The target is a transcriptional regulator from Blautia.

Target sequence: MKDKRCGEKINQRRKEKGLKVEELADLCHIRPGYMRQILSGNVPSLSVLVNICRVLNITTDYIFEITDEGGKDEQIISRINKLTPKQKDLLLHLLDSFNEFDQGDI

Starting antibody Fv, numbered sequentially along each chain: VH: QVQLVESGGGLVKPGGSLRLSCAASGFTFSSVSMNWVRQAPGKGLEWVGRIYTKAVSYTTDHAAPVKGRFAISRDDSENTLYLQMNSLKTEDTAVYYCTTLLLTGSGNTFSYSMVWGQGTMVTVSS VL: DIQMTQSPSSLSASVGDRVTITCRAGQSVYSGLNWYQQKPGKAPKLLIYAISNLQSGVPSRFSGSGSGTDFTLTISSLQREDFATYYCQQTLGPWSFGGGTKVEIK

Folding the sequences together gives this model.
Amino acid sequence: MKDKRCGEKINQRRKEKGLKVEELADLCHIRPGYMRQILSGNVPSLSVLVNICRVLNITTDYIFEITDEGGKDEQIISRINKLTPKQKDLLLHLLDSFNEFDQGDI
Amino acid sequence: QVQLVESGGGLVKPGGSLRLSCAASGFTFSSVSMNWVRQAPGKGLEWVGRIYTKAVSYTTDHAAPVKGRFAISRDDSENTLYLQMNSLKTEDTAVYYCTTLLLTGSGNTFSYSMVWGQGTMVTVSS
Amino acid sequence: DIQMTQSPSSLSASVGDRVTITCRAGQSVYSGLNWYQQKPGKAPKLLIYAISNLQSGVPSRFSGSGSGTDFTLTISSLQREDFATYYCQQTLGPWSFGGGTKVEIK
């Protein structure tokens, strides 16, 4: 399986950490050649990916560019995570208003 | 607790064979490559070889003096590393250690450690 | 295979002395350089990993320095328990060790 975005994200973080490909491969218990394949777009097995993420201090969401393209709840949660504290306070007041309307007063 | 325990050492004549075992506990054995390192009496440390994980098809590397004579294998279901030694020479007389790198921890900090067994003695003598 | 040349092969020192041990790699090993202490009948004990990082539980009188191909282990004030043999190790690809330095009581 190939995913150039996966390899590009891993390689970008590797460079930010100042690790050579050979050093990253050693820390992840794989051959340098396999690491180069991963960096060129081969998606690693889960066990290798977990080791890479631990060494580079990144998440699988970051690597696979997992987005909030799911259902409405997931889209709302993703947008909430981007809000400032003040914007979150305003959202909470809005939600409280919805609860008051849903109490059957109408 | 993290632990490696070697066994199977003993006395063998030149040209003979011997199989060493290394039992692992306290960590995810299947996630790490494993190494054999030996030390002849009164001498320094010498890397013997490595076996990688299933993710890279259990490929192996060997030091030149043992290539073609020694074979490294592992059984992930039994958490055990093996060293099959064939065509033994007196120069192979040594204490044999199994060892690996472990990274533990989370976030921005790692705990880097090297896990070593206590070693098993192999004597190749007439 | 990367040759590791360690010097001196032995030295005699007194308690309180500053001890310096050097290790030279035949080619760059980046940060893949460890130092071990070994006492008779025991497995090697990791002192320093990645050139200069002190392993947990190792006294602060031990320090590592260097870069590329030239590395140094320093014991700032030798203690009675420090009389042992010391090894450098490069960790990239096939491992290799220095020939060892035996530190003996004078």

All structures and outcomes described here were predicted by computation, and none was verified by measurement.

## Variant 1

Heavy Tyr52 to Leu with heavy Phe110 to Leu left the predicted hold far looser than that of the starting design, the first incumbent. Tyr52 had rested against target His29, Ile30 and Arg31, and Phe110 against target Arg54 and Val55. The variant could not be placed reliably, suggesting that at least one ring supplied a surface leucine could not match.

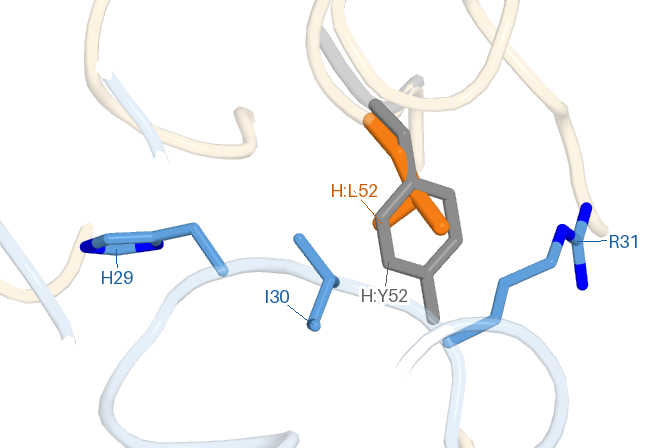
Heavy Tyr52 to Leu overlaid on the earlier pose, with the old side chain gray, the new orange, and target His29, Ile30 and Arg31 blue. Dashes in these pictures mark polar contacts in a single prediction; the text goes by what most predictions agree on, which may be fewer bonds.

## Variant 2

The variant with heavy Val32 to Ala and heavy Asn108 to Gln lost much predicted affinity. Val32 had packed against target His29, and Asn108 had hydrogen-bonded to target Asn57. No dependable pose emerged, so either reduced packing or the longer amide could have been responsible.

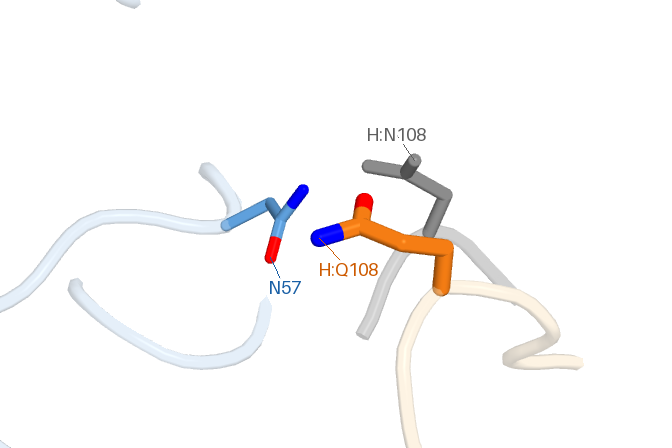
Heavy Asn108 to Gln near target Asn57, overlaid on the earlier pose.

## Variant 3

The verdict on heavy Ala55 to Leu with heavy Gly107 to Phe was far poorer predicted binding. Ala55 had grazed target Tyr34, Ser45, Ser47 and Val48, and Gly107 target Asn57. The new pose was uncertain; added bulk or lost glycine flexibility may have disturbed the loops.

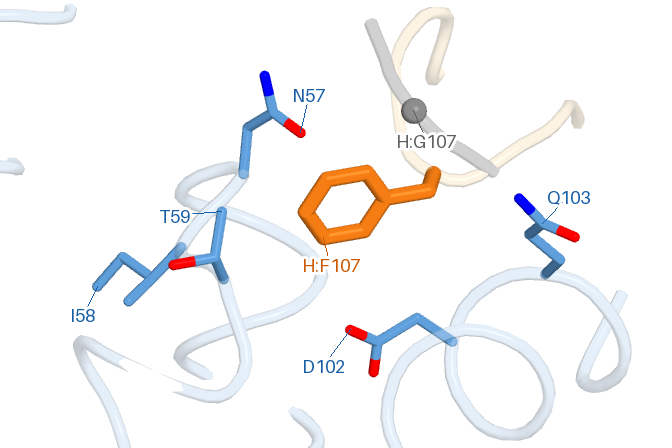
Heavy Gly107 to Phe, with target Asn57, Ile58 and Thr59.

## Variant 4

Heavy Ser31 to Asn with heavy Ala55 to Pro was a likely setback. Both original residues had made only light contact, Ser31 with target His29 and Asn51. Proline may have strained its loop, but without a trustworthy pose the cause stayed open.

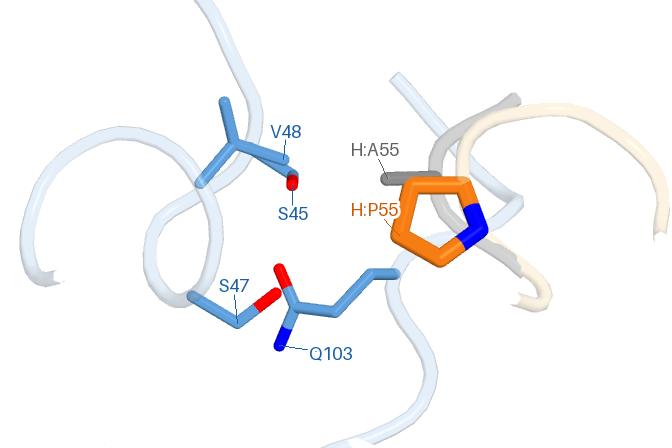
Heavy Ala55 to Pro, with target Ser45, Ser47 and Val48.

## Variant 5

With heavy Tyr52 to His and heavy Gly105 to Arg, the binder was expected to fall far short of the incumbent. No convincing pose was found. Histidine offered less surface to target His29, Ile30 and Arg31, while arginine may have been repelled by target Arg54, which Gly105 had brushed.

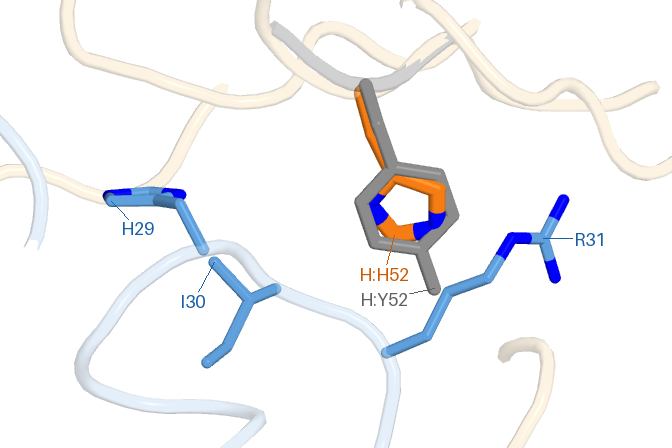
Heavy Tyr52 to His near target His29, Ile30 and Arg31, overlaid on the earlier pose.

## Variant 6

Heavy Ser31 to Gly with heavy Val56 to Asp tightened the predicted hold, and this variant displaced the starting design. Val56 had packed against target Ile30 and Tyr34. Asp56 kept the Tyr34 contact and engaged target Arg31 through packing, a salt bridge and a hydrogen bond to its backbone.

That arginine gave up its polar links to heavy Thr59, Thr60 and Asp61, resting against Thr59 instead. Since Gly31 kept serine's faint contacts, the new charge pair was the likelier source of the gain.

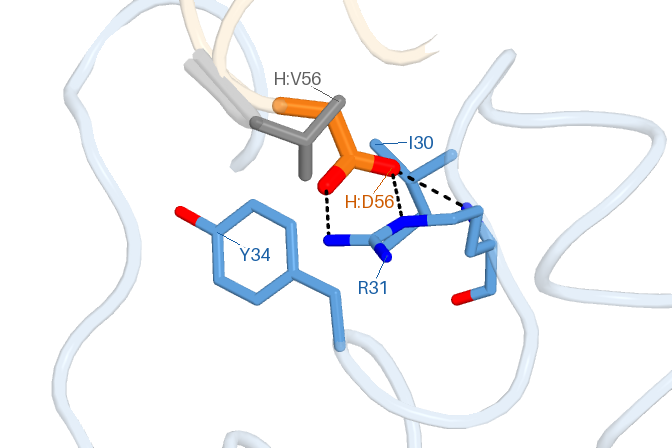
Heavy Val56 to Asp, with target Ile30, Arg31 and Tyr34.

## Variant 7

The variant with heavy Ser33 to Ala and light Thr91 to His gained predicted affinity and became the incumbent. Ala33 lost serine's side-chain hydrogen bond to target His29 but kept the backbone bond and packing. Where Thr91 had scarcely reached target Asp26, the longer histidine packed and hydrogen-bonded, plausibly outweighing that loss. Heavy Leu103 also gained packing against target Arg54 and Val55, and heavy Asn108 a backbone bond to target Lys17.

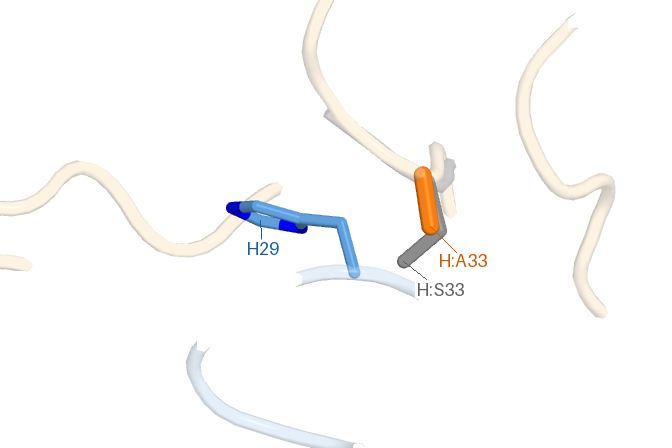
Heavy Ser33 to Ala, with target His29.

## Variant 8

For heavy Ala33 to Pro with heavy Leu103 to Phe, the bottom line was far poorer predicted binding. Proline, which has no amide hydrogen, lost the backbone bond to target His29, and heavy Leu101 lost its own. Phe103 kept target Arg54 but traded Asn51 and Val55 for Leu27. Backbone bonds to target Asn57 and Lys17 also disappeared.

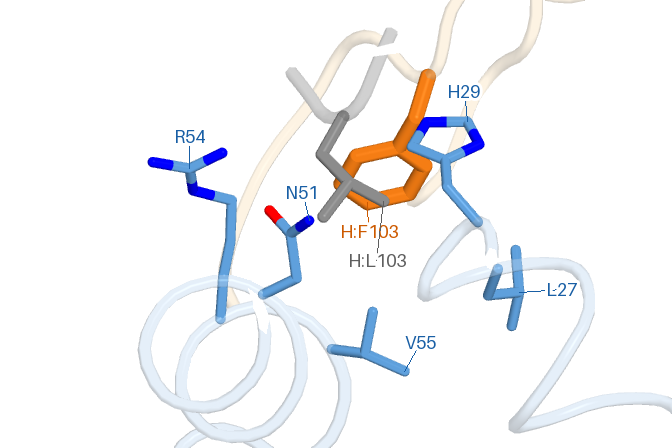
Heavy Leu103 to Phe, with target Leu27, His29, Asn51, Arg54 and Val55.

## Variant 9

Heavy Thr100 to Ser with heavy Leu103 to Asp was likely a major setback. Thr100 had skimmed target His29, and Leu103 had lain against target Asn51, Arg54 and Val55. The pose changed, and neither new residue kept a stable contact. A carboxylate may have suited this partly nonpolar patch poorly, despite the nearby arginine.

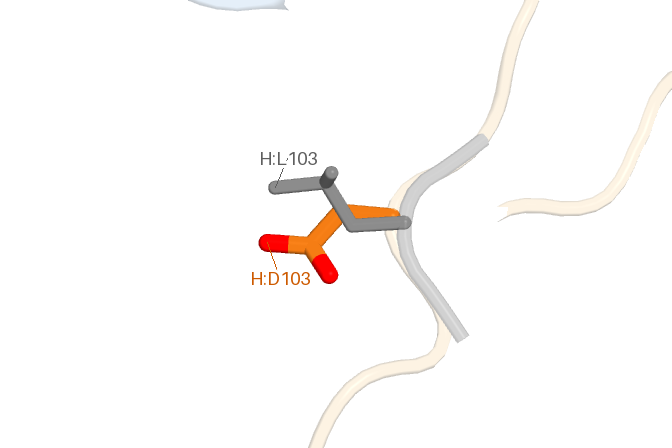
Heavy Leu103 to Asp, with the old binder overlaid on the new pose and no target residue close enough to draw.

## Variant 10

With heavy Ser30 to Tyr and heavy Gly31 to Ser, the binder was predicted to outbind the incumbent, and both replacements were kept. Ser30 had made no lasting contact, whereas tyrosine just reached target Ser47, Asp89 and Leu92. The restored Ser31 formed a backbone hydrogen bond to target Asn51. It had lacked this bond at the start, so tyrosine may have helped position the loop.

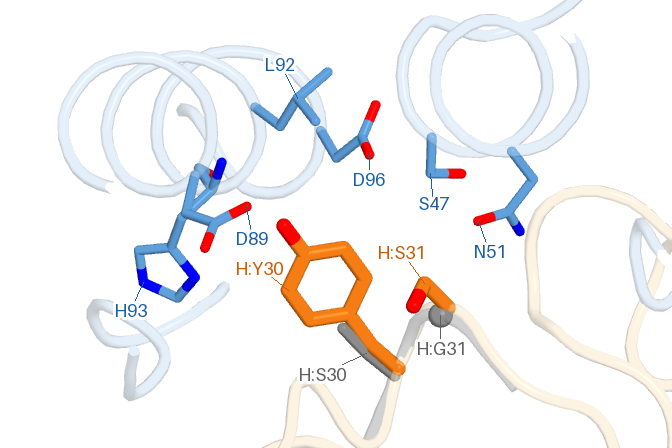
Heavy Ser30 to Tyr and Gly31 to Ser near target Ser47, Asn51, Asp89 and Leu92, with the old binder overlaid on the new pose.

## Variant 11

Heavy Ser57 to Asp with heavy Gly107 to Ser left the predicted hold about as it was, and the incumbent stayed. Heavy position 57 engaged nothing consistently before or after. Ser107 lost glycine's backbone bond to target Asn57, and heavy Asn108 lost its bonds to target Lys17 and Asn57, suggesting that these contributed little.

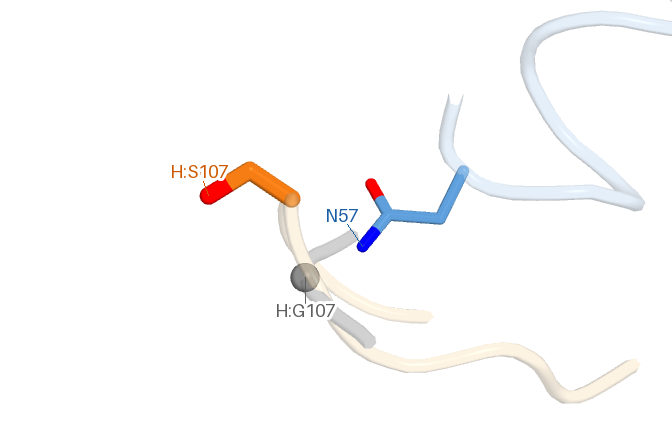
Heavy Gly107 to Ser, with target Asn57.

## Variant 12

The variant with heavy Tyr30 to Ser and heavy Asp56 to Val lost predicted affinity. Tyrosine's light contacts vanished, as did the bond from heavy Ser31 to target Asn51. Valine still packed against target Ile30 and Tyr34 but could not pair with Arg31. That arginine returned to heavy Thr60 and Asp61, apparently without making up the losses.

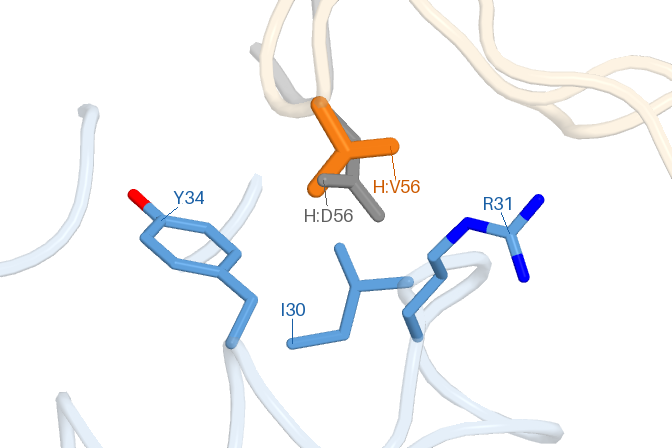
Heavy Asp56 to Val, with target Ile30, Arg31 and Tyr34.

## Variant 13

The verdict on heavy Tyr30 to Val with light Tyr30 to Trp was poorer predicted binding. Valine made no persistent contact, and heavy Ser31 again lost its bond to target Asn51. Tryptophan kept tyrosine's packing against target Lys20 but not Glu23. Either change could have outweighed a new salt bridge between heavy Arg50 and target Asp26.

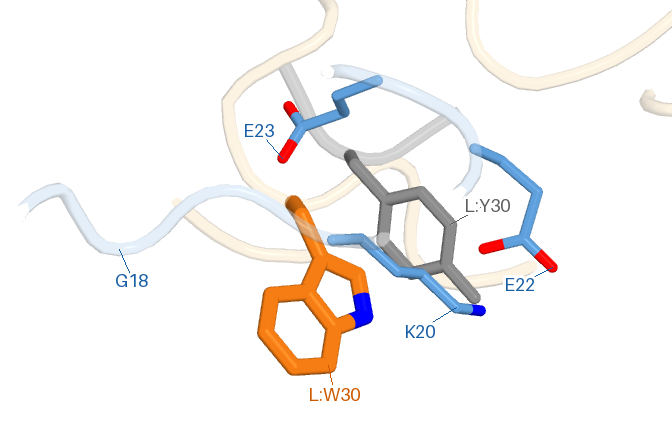
Light Tyr30 to Trp, with target Lys20, Glu22 and Glu23.

## Variant 14

Heavy Tyr112 to Gln with light Tyr30 to Phe was likely a wash and was not adopted. Glutamine preserved the packing against target Leu27. Phenylalanine retained target Lys20 and Glu23 and added Glu22, so the light-chain hydroxyl appeared dispensable.

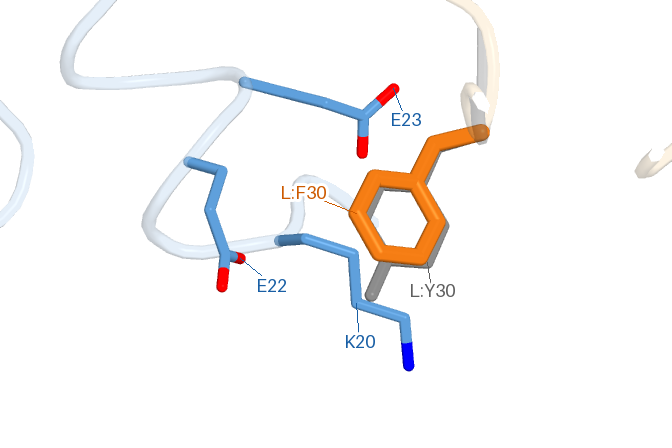
Light Tyr30 to Phe, with target Lys20, Glu22 and Glu23.

## Variant 15

With heavy Thr28 to Arg and heavy Leu103 to Phe, the binder was expected to track the incumbent closely, and neither was kept. Neither residue at heavy position 28 held a contact. Phe103 packed against target Arg54 and Val55 but lost leucine's backbone bond to Arg54. This tolerance pointed to proline as the likelier problem in variant 8, although the backgrounds differed.

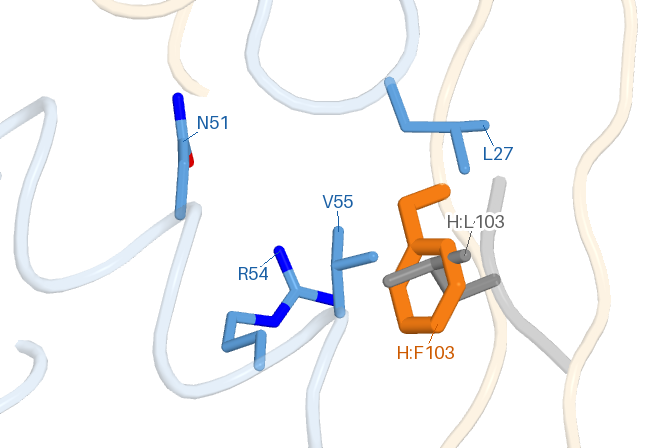
Heavy Leu103 to Phe, with target Leu27, Asn51, Arg54 and Val55.

## Variant 16

Heavy Asp56 to Glu with heavy Leu103 to Ala left the modelled hold essentially unchanged, and the incumbent remained. Glutamate reproduced aspartate's contacts, including the salt bridge to target Arg31, suggesting that charge mattered more than length. Alanine exchanged target Arg54 and Val55 for Leu27.

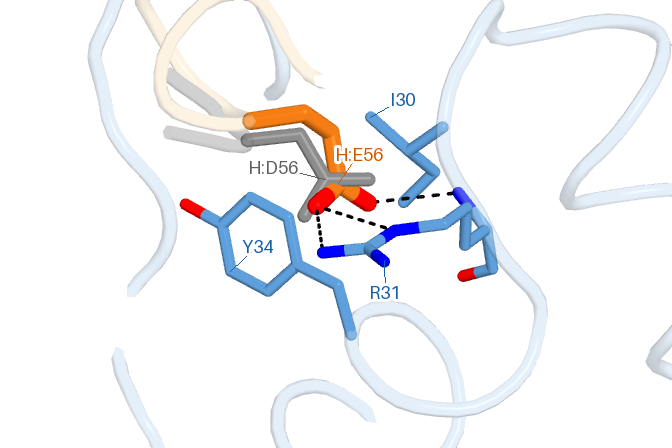
Heavy Asp56 to Glu, with target Ile30, Arg31 and Tyr34.

## Variant 17

The variant with heavy Leu101 to His and heavy Thr104 to Trp roughly kept its predicted affinity and was not adopted. Histidine retained leucine's contacts and added hydrogen bonds to target His29 and the Leu27 backbone. Tryptophan, like threonine, only grazed target Arg54. Heavy Leu103 lost its bond to target Arg54 and its packing against Val55, perhaps cancelling any gain.

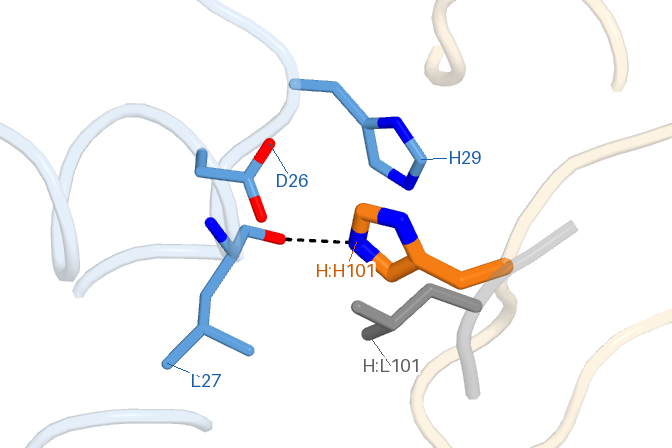
Heavy Leu101 to His, with target Asp26, Leu27 and His29.

## What the predictions favored

Variant 10 was the best overall, with far better predicted binding than the start. It carried heavy Ser30 to Tyr, Ser33 to Ala and Val56 to Asp, plus light Thr91 to His.

Final sequences: VH: QVQLVESGGGLVKPGGSLRLSCAASGFTFYSVAMNWVRQAPGKGLEWVGRIYTKADSYTTDHAAPVKGRFAISRDDSENTLYLQMNSLKTEDTAVYYCTTLLLTGSGNTFSYSMVWGQGTMVTVSS VL: DIQMTQSPSSLSASVGDRVTITCRAGQSVYSGLNWYQQKPGKAPKLLIYAISNLQSGVPSRFSGSGSGTDFTLTISSLQREDFATYYCQQHLGPWSFGGGTKVEIK

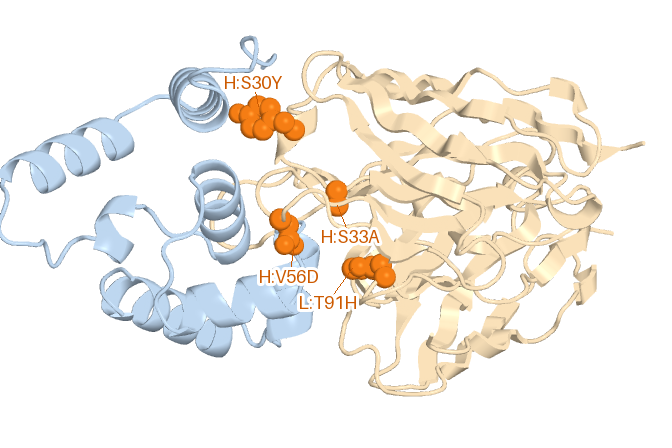
The final complex, with the target pale blue, the binder pale orange and side chains that differ from the start as orange spheres.

The predictions favored a grip on the target loop from His29 to Arg31: backbone hydrogen bonds from heavy positions 33 and 101, tyrosine at heavy 52 and an acidic side chain at heavy 56. Around it, they favored heavy Tyr30 beside Ser31, light His91 against target Asp26, and tyrosine or phenylalanine at light 30 against target Lys20 and Glu23. Heavy 103 accepted nonpolar side chains of varied size.

They disfavored, in the heavy chain, proline at 33, aspartate at 103, leucine or proline at 55, and smaller side chains at 32, 52 or 110. Because replacements always came in pairs, each single-position preference remained an inference.